# An antibody Fv against a Fis-type helix-turn-helix protein

The surface covered by this antibody centres on a helix with hydrophobic side chains beside acidic ones, flanked by a polar loop and a largely nonpolar one. It belongs to a Fis-type helix-turn-helix protein from Zetaproteobacteria, possibly as one domain of it.

Target sequence: MKRILVIEDQTSIREIVSDLLREFELADTVAEADSIEQARQLLADACWDAIITDMSLSDGNILDLIESMQLQGYAFPPILLMSGFLYGESELRARKTGIRHILSKPFVPSKLIDCVQLMLESGRHAK

Starting design: VH: EVKLQESGGGLVQPGGSLKLSCATSGFTFRLYGLYWVRQTPEKRLEWVAYIRARGGKKYYPDTVKGRFTISRDNAKNTLYLQMSRLKSEDTAMYYCARNFSVLQEDYWGQGTTVTVSS VL: DIVLTQSPSSLSASLGDTITITCHASQNITSYLSWYQQKPGNIPKLLIYKASWLATGVPSRFSGSGSGTGFTLTISSLQPEDIATYYCQQDFKREITFGGGTKLEIK

Predicted starting complex, target first:
């Protein structure tokens, strides 16, 4: 029913997010990517109901990938962006790609759950 | 307040076994992965076990793999470390820890001492 | 495993000095490096996470920088309470590792 892609290079954060999504039954399927390259492959191979991603990964910036795929006509599902940056140039760039959900790092489990629930409800109402 | 308290340390002969416990309170235990980390007499810090939330996968460094077993009881909010075939190199202060950059804070217990000596 | 090499292993400095401690990672860990302070007789305490973010209650005279493989902890205006051993630690991988420590003494 809900297929969520988690993109995060830090193993502990990626595992925490995935475990919370399953524990609170926010996703039926959770897939994980630890890099831009792995994310690109998973986005090309399947459809996702939501994406939860870090902004900076070991092999680049996720916004570069998002922008390039949008130029190719890819329609992204709702994206929750996890970032240590609260504002500035990166925030403006994210908003230009259409990202409306930002979760500041560090965060507590309840904050992640609330953000994901809001994001999934917003996507439903927006359709 | 997040609290972690280790117990079960002591003096043991080489080849012996011990089971450490870490009682926790002040957080929703089942949502967190947890570590055992030890500090040797030379003040070196090293992880010795990790268990994911939900009581799932367990991970160990090669130095203890096959000898140590981490486990958790989510109903009792307690983390365990079963140590077997102990060696003198296992002598250390053992801490349980909730190590998460996600939370900007890292919580450690006060530690329990394990001494492996004949 | 990701090896963290700390330098120097020990350091002696005067009150009011600024000192730096370095940590080199054996592979790219982006910014997932923390710094811990362990005062004599105490447990390790988090100072810096994600290379440069101060943990709660840590004085601003502590700062961290770096990404990739090279990281620096800077302590300015040294105070008597800064006598401790300092450790870097990576949590890029779940197999977390620590540097060997830097023992700081104040003259």
């Amino acid at each position: 029913m809900k297929r969520i892609l988690v993109i995060e290079d830090q193993t502990s954060i990626r595992e925490i997010v995935s475990d919370l999504l399953r524990e609170f039954e926010l996703a039926d399927t959770v897939a994980e990517a630890d890099s831009i390259e792995q994310a690109r492959q998973l986005l090309a191979d399947a459809c996702w109901d939501a994406i939860i991603t870090d902004m900076s990964l070991s092999d680049g910036n996720i916004l570069d990938l998002i922008e390039s795929m949008q130029l190719q006509g890819y329609a992204f599902p709702p994206i929750l962006l996890m970032s240590g940056f609260l504002y500035g140039e990166s925030e403006l760039r994210a908003r230009k790609t259409g990202i409306r959900h930002i979760l500041s790092k560090p965060f507590v489990p309840s904050k992640l759950i609330d953000c994901v629930q809001l994001m999934l409800e917003s996507g439903r109402h927006a359709k | 307040e997040v609290k972690l308290q280790e117990s079960g340390g002591g003096l043991v002969q080489p080849g012996g076994s011990l089971k450490l416990s870490c009682a926790t309170s002040g957080f929703t235990f089942r949502l967190y992965g947890l570590y055992w980390v030890r500090q040797t007499p030379e003040k070196r810090l090293e992880w010795v076990a990790y268990i994911r939330a939900r009581g799932g996968k367990k991970y160990y460094p090669d130095t203890v793999k096959g000898r140590f077993t981490i486990s958790r009881d989510n109903a009792k909010n307690t983390l365990y470390l079963q140590m077997s075939r102990l060696k003198s190199e296992d002598t250390a202060m053992y801490y349980c820890a909730r190590n998460f950059s996600v939370l900007q804070e890292d919580y450690w217990g006060q530690g329990t001492t394990v001494t492996v000596s004949s | 495993d990701i090896v963290l090499t700390q330098s120097p292993s020990s350091l002696s400095a005067s009150l009011g000095d600024t000192i730096t401690i370095t940590c080199h990672a054996s592979q790219n860990i982006t910014s997932y490096l923390s710094w811990y302070q362990q005062k004599p007789g105490n447990i390790p305490k988090l100072l810096i996470y994600k290379a440069s973010w101060l943990a709660t209650g840590v004085p601003s005279r502590f700062s961290g920088s770096g990404s990739g493989t090279g990281f620096t902890l800077t302590i300015s205006s040294l105070q008597p309470e800064d006598i401790a051993t300092y450790y870097c630690q990576q949590d890029f991988k779940r197999e977390i590792t620590f540097g060997g420590g830097t023992k700081l003494e104040i003259k």

Numbering is sequential along each chain. Binder residues are labelled VH or VL, and unlabelled residues are the target's. All structures and outcomes here come from computation, not from experiment.

At the start, VH faces the helix around I16 and E23 and reaches P106 and P109, while VL mainly covers the loop around D9 and Q10.

## Trial 1: VH A53I

VH A53, in CDR-H2, only grazes D19. Replacing it with isoleucine scores above the starting design and is kept. The larger side chain rests against D19 and L20, probably filling space along the helix that a methyl group leaves empty.

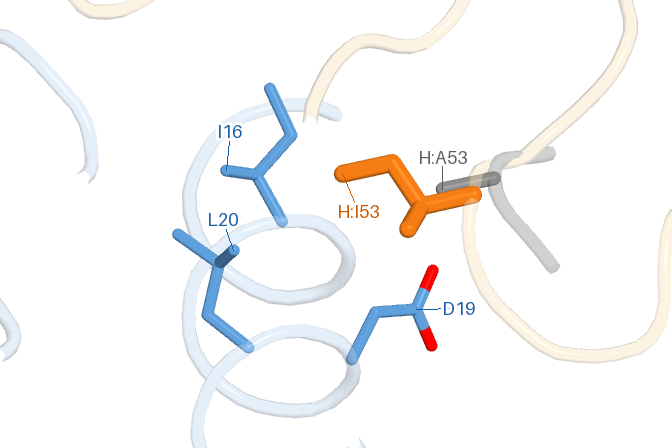
VH A53I beside I16, D19 and L20, with the old side chain gray, the new one orange and target residues blue. The close-ups each come from a single predicted structure, whose polar contacts are dashed; a bond that most other predictions lack is treated as absent in the text.

## Trial 2: VH V102F

VH V102, in CDR-H3, touches I13, I16 and F107, and its backbone hydrogen-bonds to that of F107. Phenylalanine is predicted to be neutral and is not adopted. The ring meets the same residues, but the backbone bond disappears and VH L103 loses F107 and V108, perhaps cancelling any benefit of size.

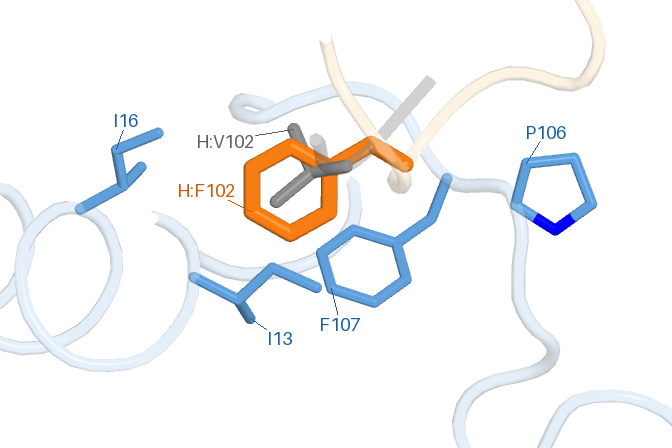
VH V102F with target I13, I16, P106 and F107.

## Trial 3: VH Q104I and VL F92H

VH Q104 lies against P106, while VL F92 contacts D9 and shares a backbone hydrogen bond with T11. The pair comes out behind in the prediction and is dropped. VH I104 reaches F107 and V108, but VL H92 merely brushes T11, and VH V102 loses its hold on F107. Losing backbone bonds on both sides may outweigh the new packing.

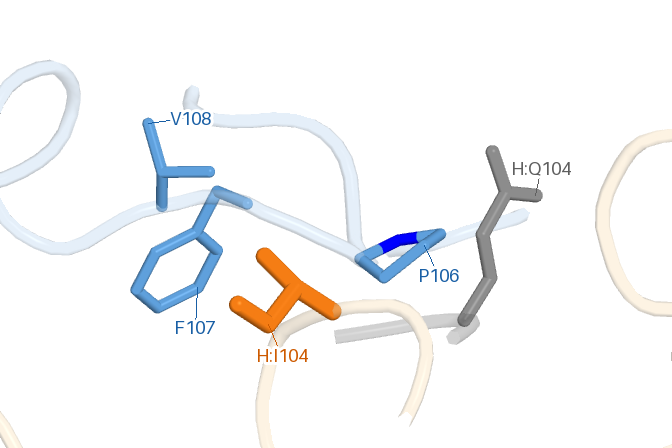
VH Q104I with target P106, F107 and V108.

## Trial 4: VH S101N and VH L103I

VH S101 skims Q10, S12 and I13, and VH L103 leans on F107 and V108. These replacements score level with the best design so far, which stands. VH N101 hydrogen-bonds to Q10 and S12, but VH I103 makes no lasting contact and VH V102 loses packing. Polar gains seem to offset nonpolar losses.

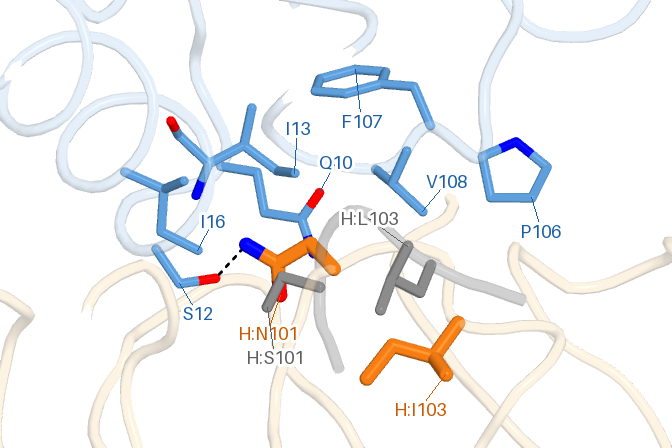
VH S101N and L103I amid target Q10, S12, I13, F107 and V108.

## Trial 5: VH R52Y and VL Y32V

VH R52 forms salt bridges with E15 and D19. VL Y32 hydrogen-bonds to E8, D9 and D54 and lies over D9 and Q10. The combination is predicted to be strongly deleterious and is discarded. No reliable binding arrangement emerges, so new contacts cannot be described. Both replacements remove partners for acidic groups, and either could be responsible.

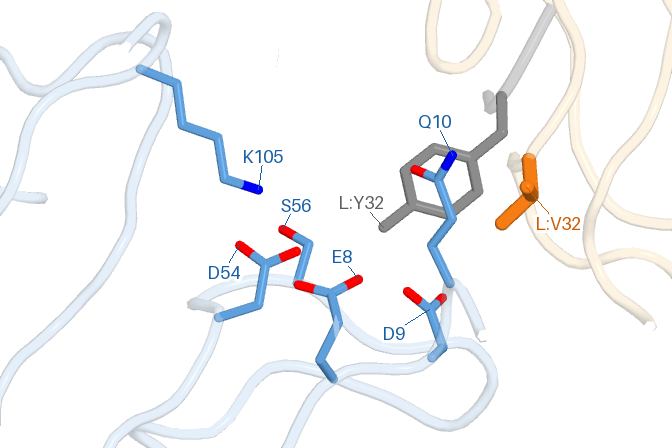
VL Y32V near target E8, D9, Q10 and D54.

## Trial 6: VL Y32F

This replacement removes only the hydroxyl of VL Y32, the residue bonded to E8, D9 and D54. It is expected to hurt, and tyrosine stays. The ring still covers D9 and Q10, but the hydrogen bonds are gone, suggesting that this acidic patch needs a donor as well as packing.

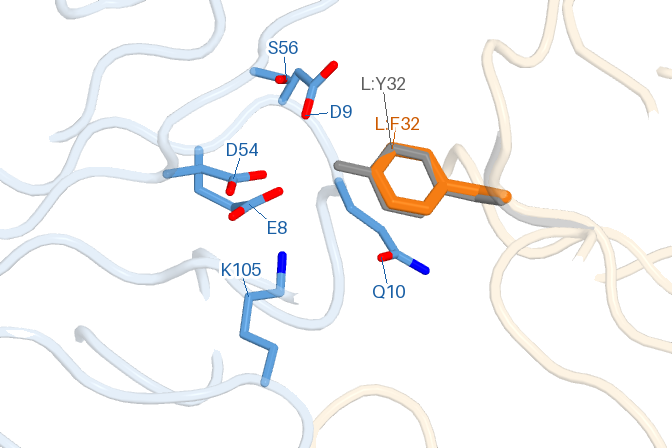
VL Y32F beside target E8, D9, Q10 and D54.

## Trial 7: VL T30N and VL Y32H

In CDR-L1, VL T30 hydrogen-bonds to D9, near the bonds from VL Y32 to E8, D9 and D54. The pair comes out ahead in the prediction and is carried forward. VL N30 keeps the D9 bond, and VL H32 bonds to D9 and Q10. Histidine preserves a ring with a donor, which may suit this loop, but the contacts do not clearly explain the gain.

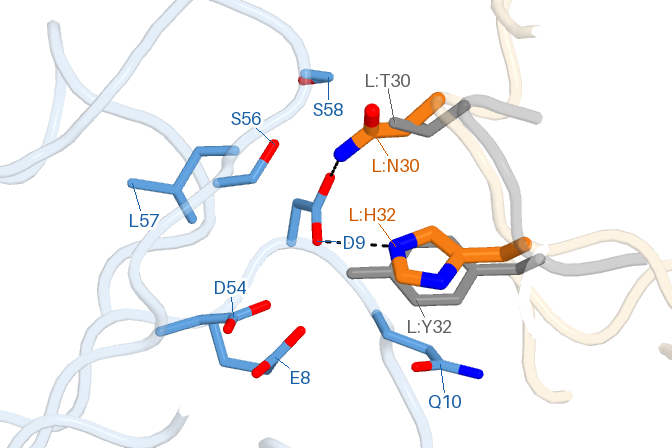
VL T30N and Y32H with target E8, D9, Q10 and D54.

## Trial 8: VL N30A and VL Y49E

VL N30 bonds to D9, while the framework residue VL Y49 has only glancing contact with P106. The predicted effect is neutral, so neither replacement is retained. VL A30 sits against S58, and VL E49 stays clear of the target. The bond from VL N30 appears dispensable, perhaps because VL H32 also engages D9.

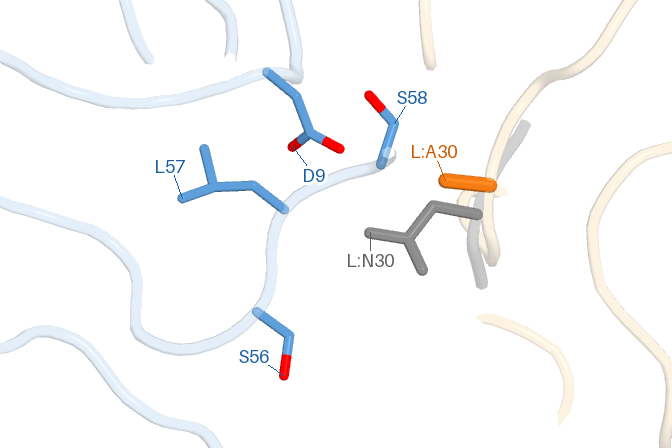
VL N30A near target D9 and S58.

## Trial 9: VH S101D, VH V102F and VH L103M

In CDR-H3, VH S101 bonds to Q10 and S12, VH V102 touches I16 and F107, and VH L103 touches V108. Together the replacements are predicted to be beneficial, and all are kept.

VH D101 gives up the hydrogen bonds. VH F102 contacts I13, I16, V17, F107 and L112 while preserving the backbone bond to F107, and VH M103 covers F107 and V108. Fuller hydrophobic packing is a plausible cause. Phenylalanine alone made no difference in trial 2, so its surroundings may matter.

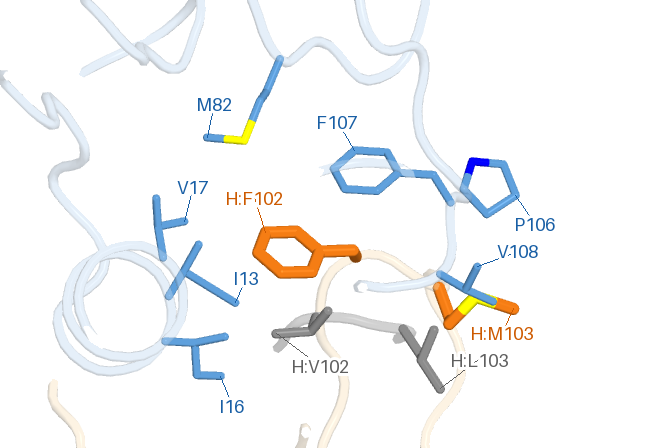
VH V102F and L103M with target I13, I16, V17, F107 and V108.

## Trial 10: VH G33A and VL F92K

VH G33 has no persistent target contact, whereas VL F92 meets D9 and bonds to the T11 backbone. This variant scores above the best design so far and takes its place. VH A33 reaches I16, and VL K92 keeps the old contacts and adds a backbone-mediated hydrogen bond to T11. Either the small filling methyl or a lysine near acidic residues could help, although no new salt bridge appears.

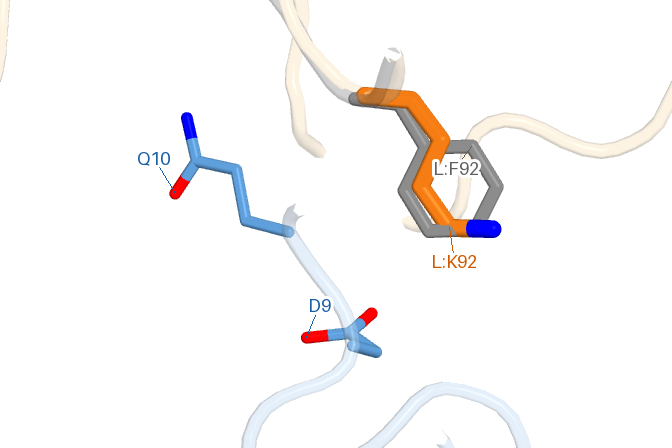
VL F92K beside target D9 and Q10.

## Trial 11: VH R30S, VH R54L and VH Q104G

VH R30 and VH R54 each form a salt bridge with E23, and VH Q104 rests against K105. The set is expected to hurt and is not kept. VH S30 loses contact, VH L54 touches E23 without balancing its charge, and VH G104 just grazes P106. Leaving E23 unpaired is a likely cost, though the glycine may contribute.

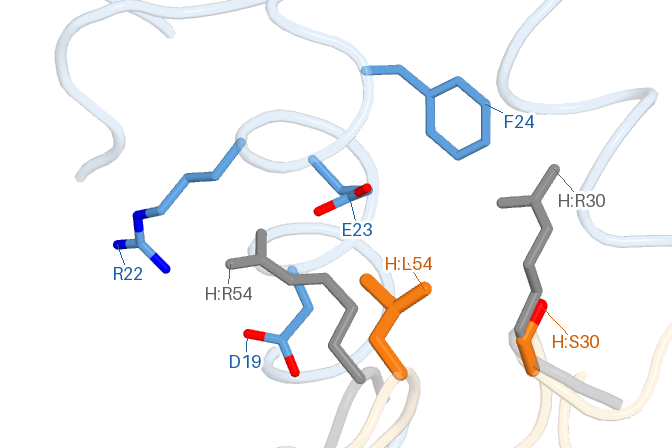
VH R30S and R54L near target D19, R22, E23 and F24.

## Trial 12: VH I53R and VL Y49L

VH I53 nestles against I16, D19 and L20, and VL Y49 brushes F85. The pair falls far behind in the prediction and is rejected. VH R53 gains a salt bridge to E23 and a bond to the D19 backbone, but no longer meets I16. VH L31 loses L20 and VH A33 loses I16, while VL L49 makes no stable contact and VL W53 leaves F85. The added polar interactions apparently cannot repay the disrupted packing.

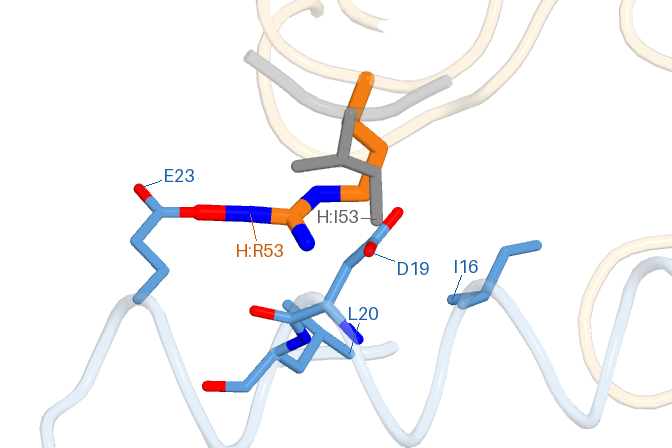
VH I53R with target I16, D19, L20 and E23.

## Trial 13: VH R52E

VH R52 bridges E15 and D19, although it also lies near the positive R22. Reversing its charge scores far below the best design so far, so arginine remains. VH E52 faces both acids, presumably turning attraction into repulsion. Any relief near R22 seems minor by comparison.

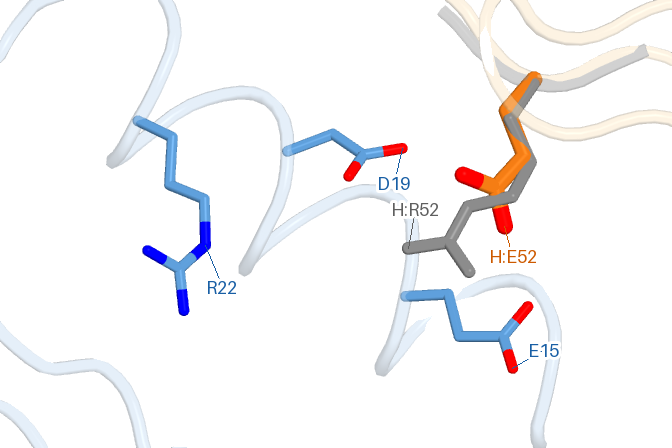
VH R52E among target E15, D19 and R22.

## Trial 14: VL R94V

VL R94, in CDR-L3, supplies another salt bridge to E15. Valine is predicted to be deleterious and is not adopted. It settles against T11 and S12, but packing on these small polar residues seems a poor substitute for the ion pair.

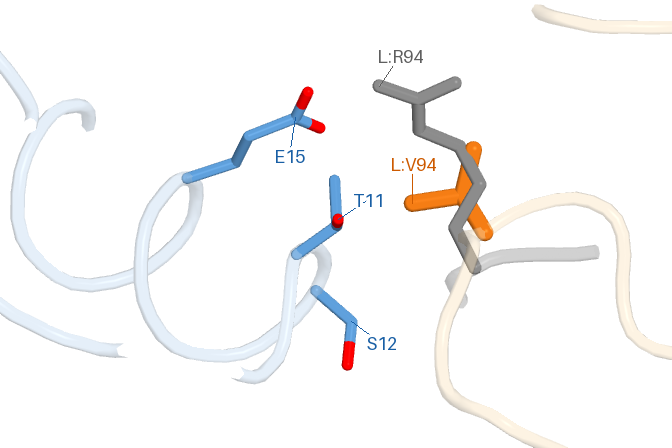
VL R94V with target T11, S12 and E15.

## Trial 15: VH A33L and VH M103Y

VH A33 touches I16, and VH M103 covers F107 and V108. The larger residues come out behind in the prediction and are set aside. VH L33 reaches S12 as well as I16, but VH Y103 only skims P106. The rigid ring may fit less well than flexible methionine, though crowding by leucine cannot be excluded.

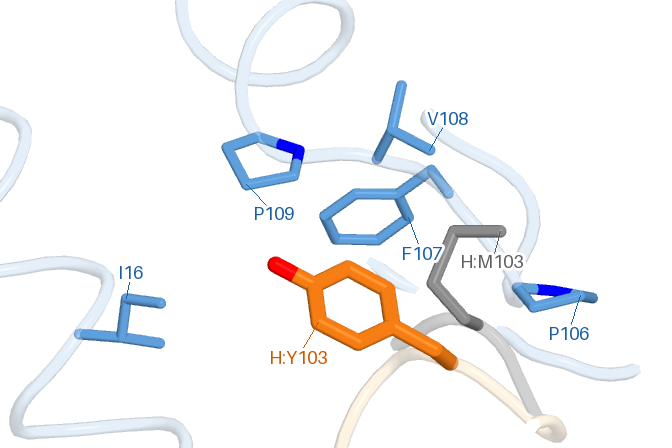
VH M103Y near target P106, F107 and V108.

## Trial 16: VH F102I and VL H32F

VH F102 contacts I13, I16, V17 and F107, while VL H32 hydrogen-bonds to D9. These replacements are expected to hurt and are not retained. VH I102 keeps the backbone bond to F107 and gains P109, but misses V17. VL F32 retains packing without the hydrogen bond. That loss echoes trial 6, though shallower packing by isoleucine may also count.

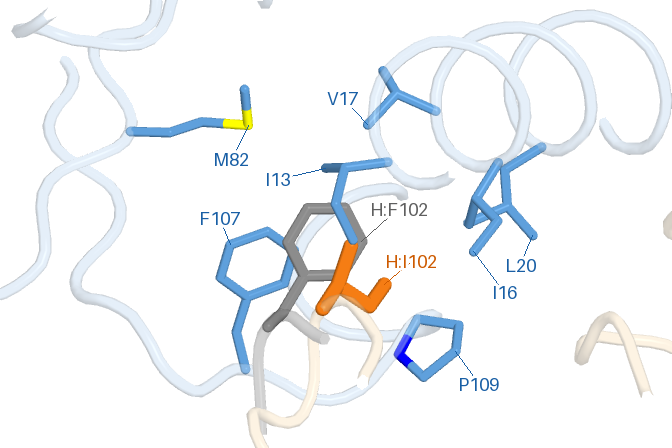
VH F102I with target I13, I16, V17, F107 and P109.

## The resulting design

The best design overall comes from trial 10. It scores far above the start and has a confidently predicted interface. It carries VH G33A, A53I, S101D, V102F and L103M, with VL T30N, Y32H and F92K.

Final design: VH: EVKLQESGGGLVQPGGSLKLSCATSGFTFRLYALYWVRQTPEKRLEWVAYIRIRGGKKYYPDTVKGRFTISRDNAKNTLYLQMSRLKSEDTAMYYCARNFDFMQEDYWGQGTTVTVSS VL: DIVLTQSPSSLSASLGDTITITCHASQNINSHLSWYQQKPGNIPKLLIYKASWLATGVPSRFSGSGSGTGFTLTISSLQPEDIATYYCQQDKKREITFGGGTKLEIK

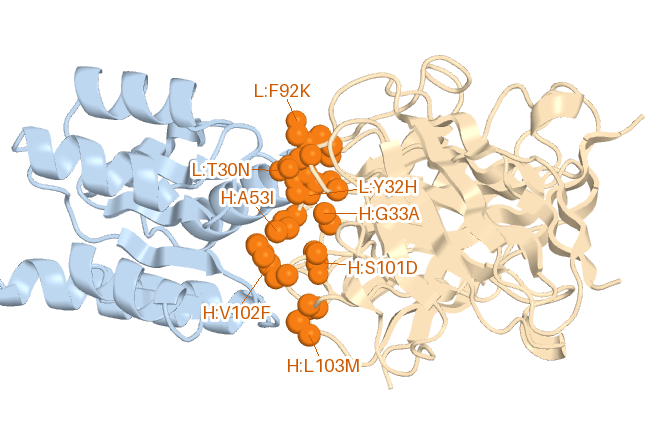
The final complex, with the target pale blue, the binder pale orange and side chains that differ from the start as orange spheres.

## What this target wants from a binder

The predictions favor a hydrophobic centre with positive charges along its acidic edge. Isoleucine at VH 53 covers I16 and L20. Phenylalanine at VH 102 and methionine at VH 103 span the patch from I13 to V108, and alanine at VH 33 adds contact with I16, although these three gained only in combinations.

At the edge, the predictions favor arginine at VH 52 for E15 and D19, and at VL 94 for E15. Less directly, they support arginines at VH 30 and 54 for E23. VL 32 appears to need a ring that donates hydrogen bonds near D9, and the favored designs retain backbone bonds from VH 102 to F107 and from VL 92 to T11.

The changes to avoid, by these predictions, are a negative charge facing E15 and D19, a purely nonpolar residue at VL 32 or VL 94, and probably any added charge or bulk that disturbs the central packing.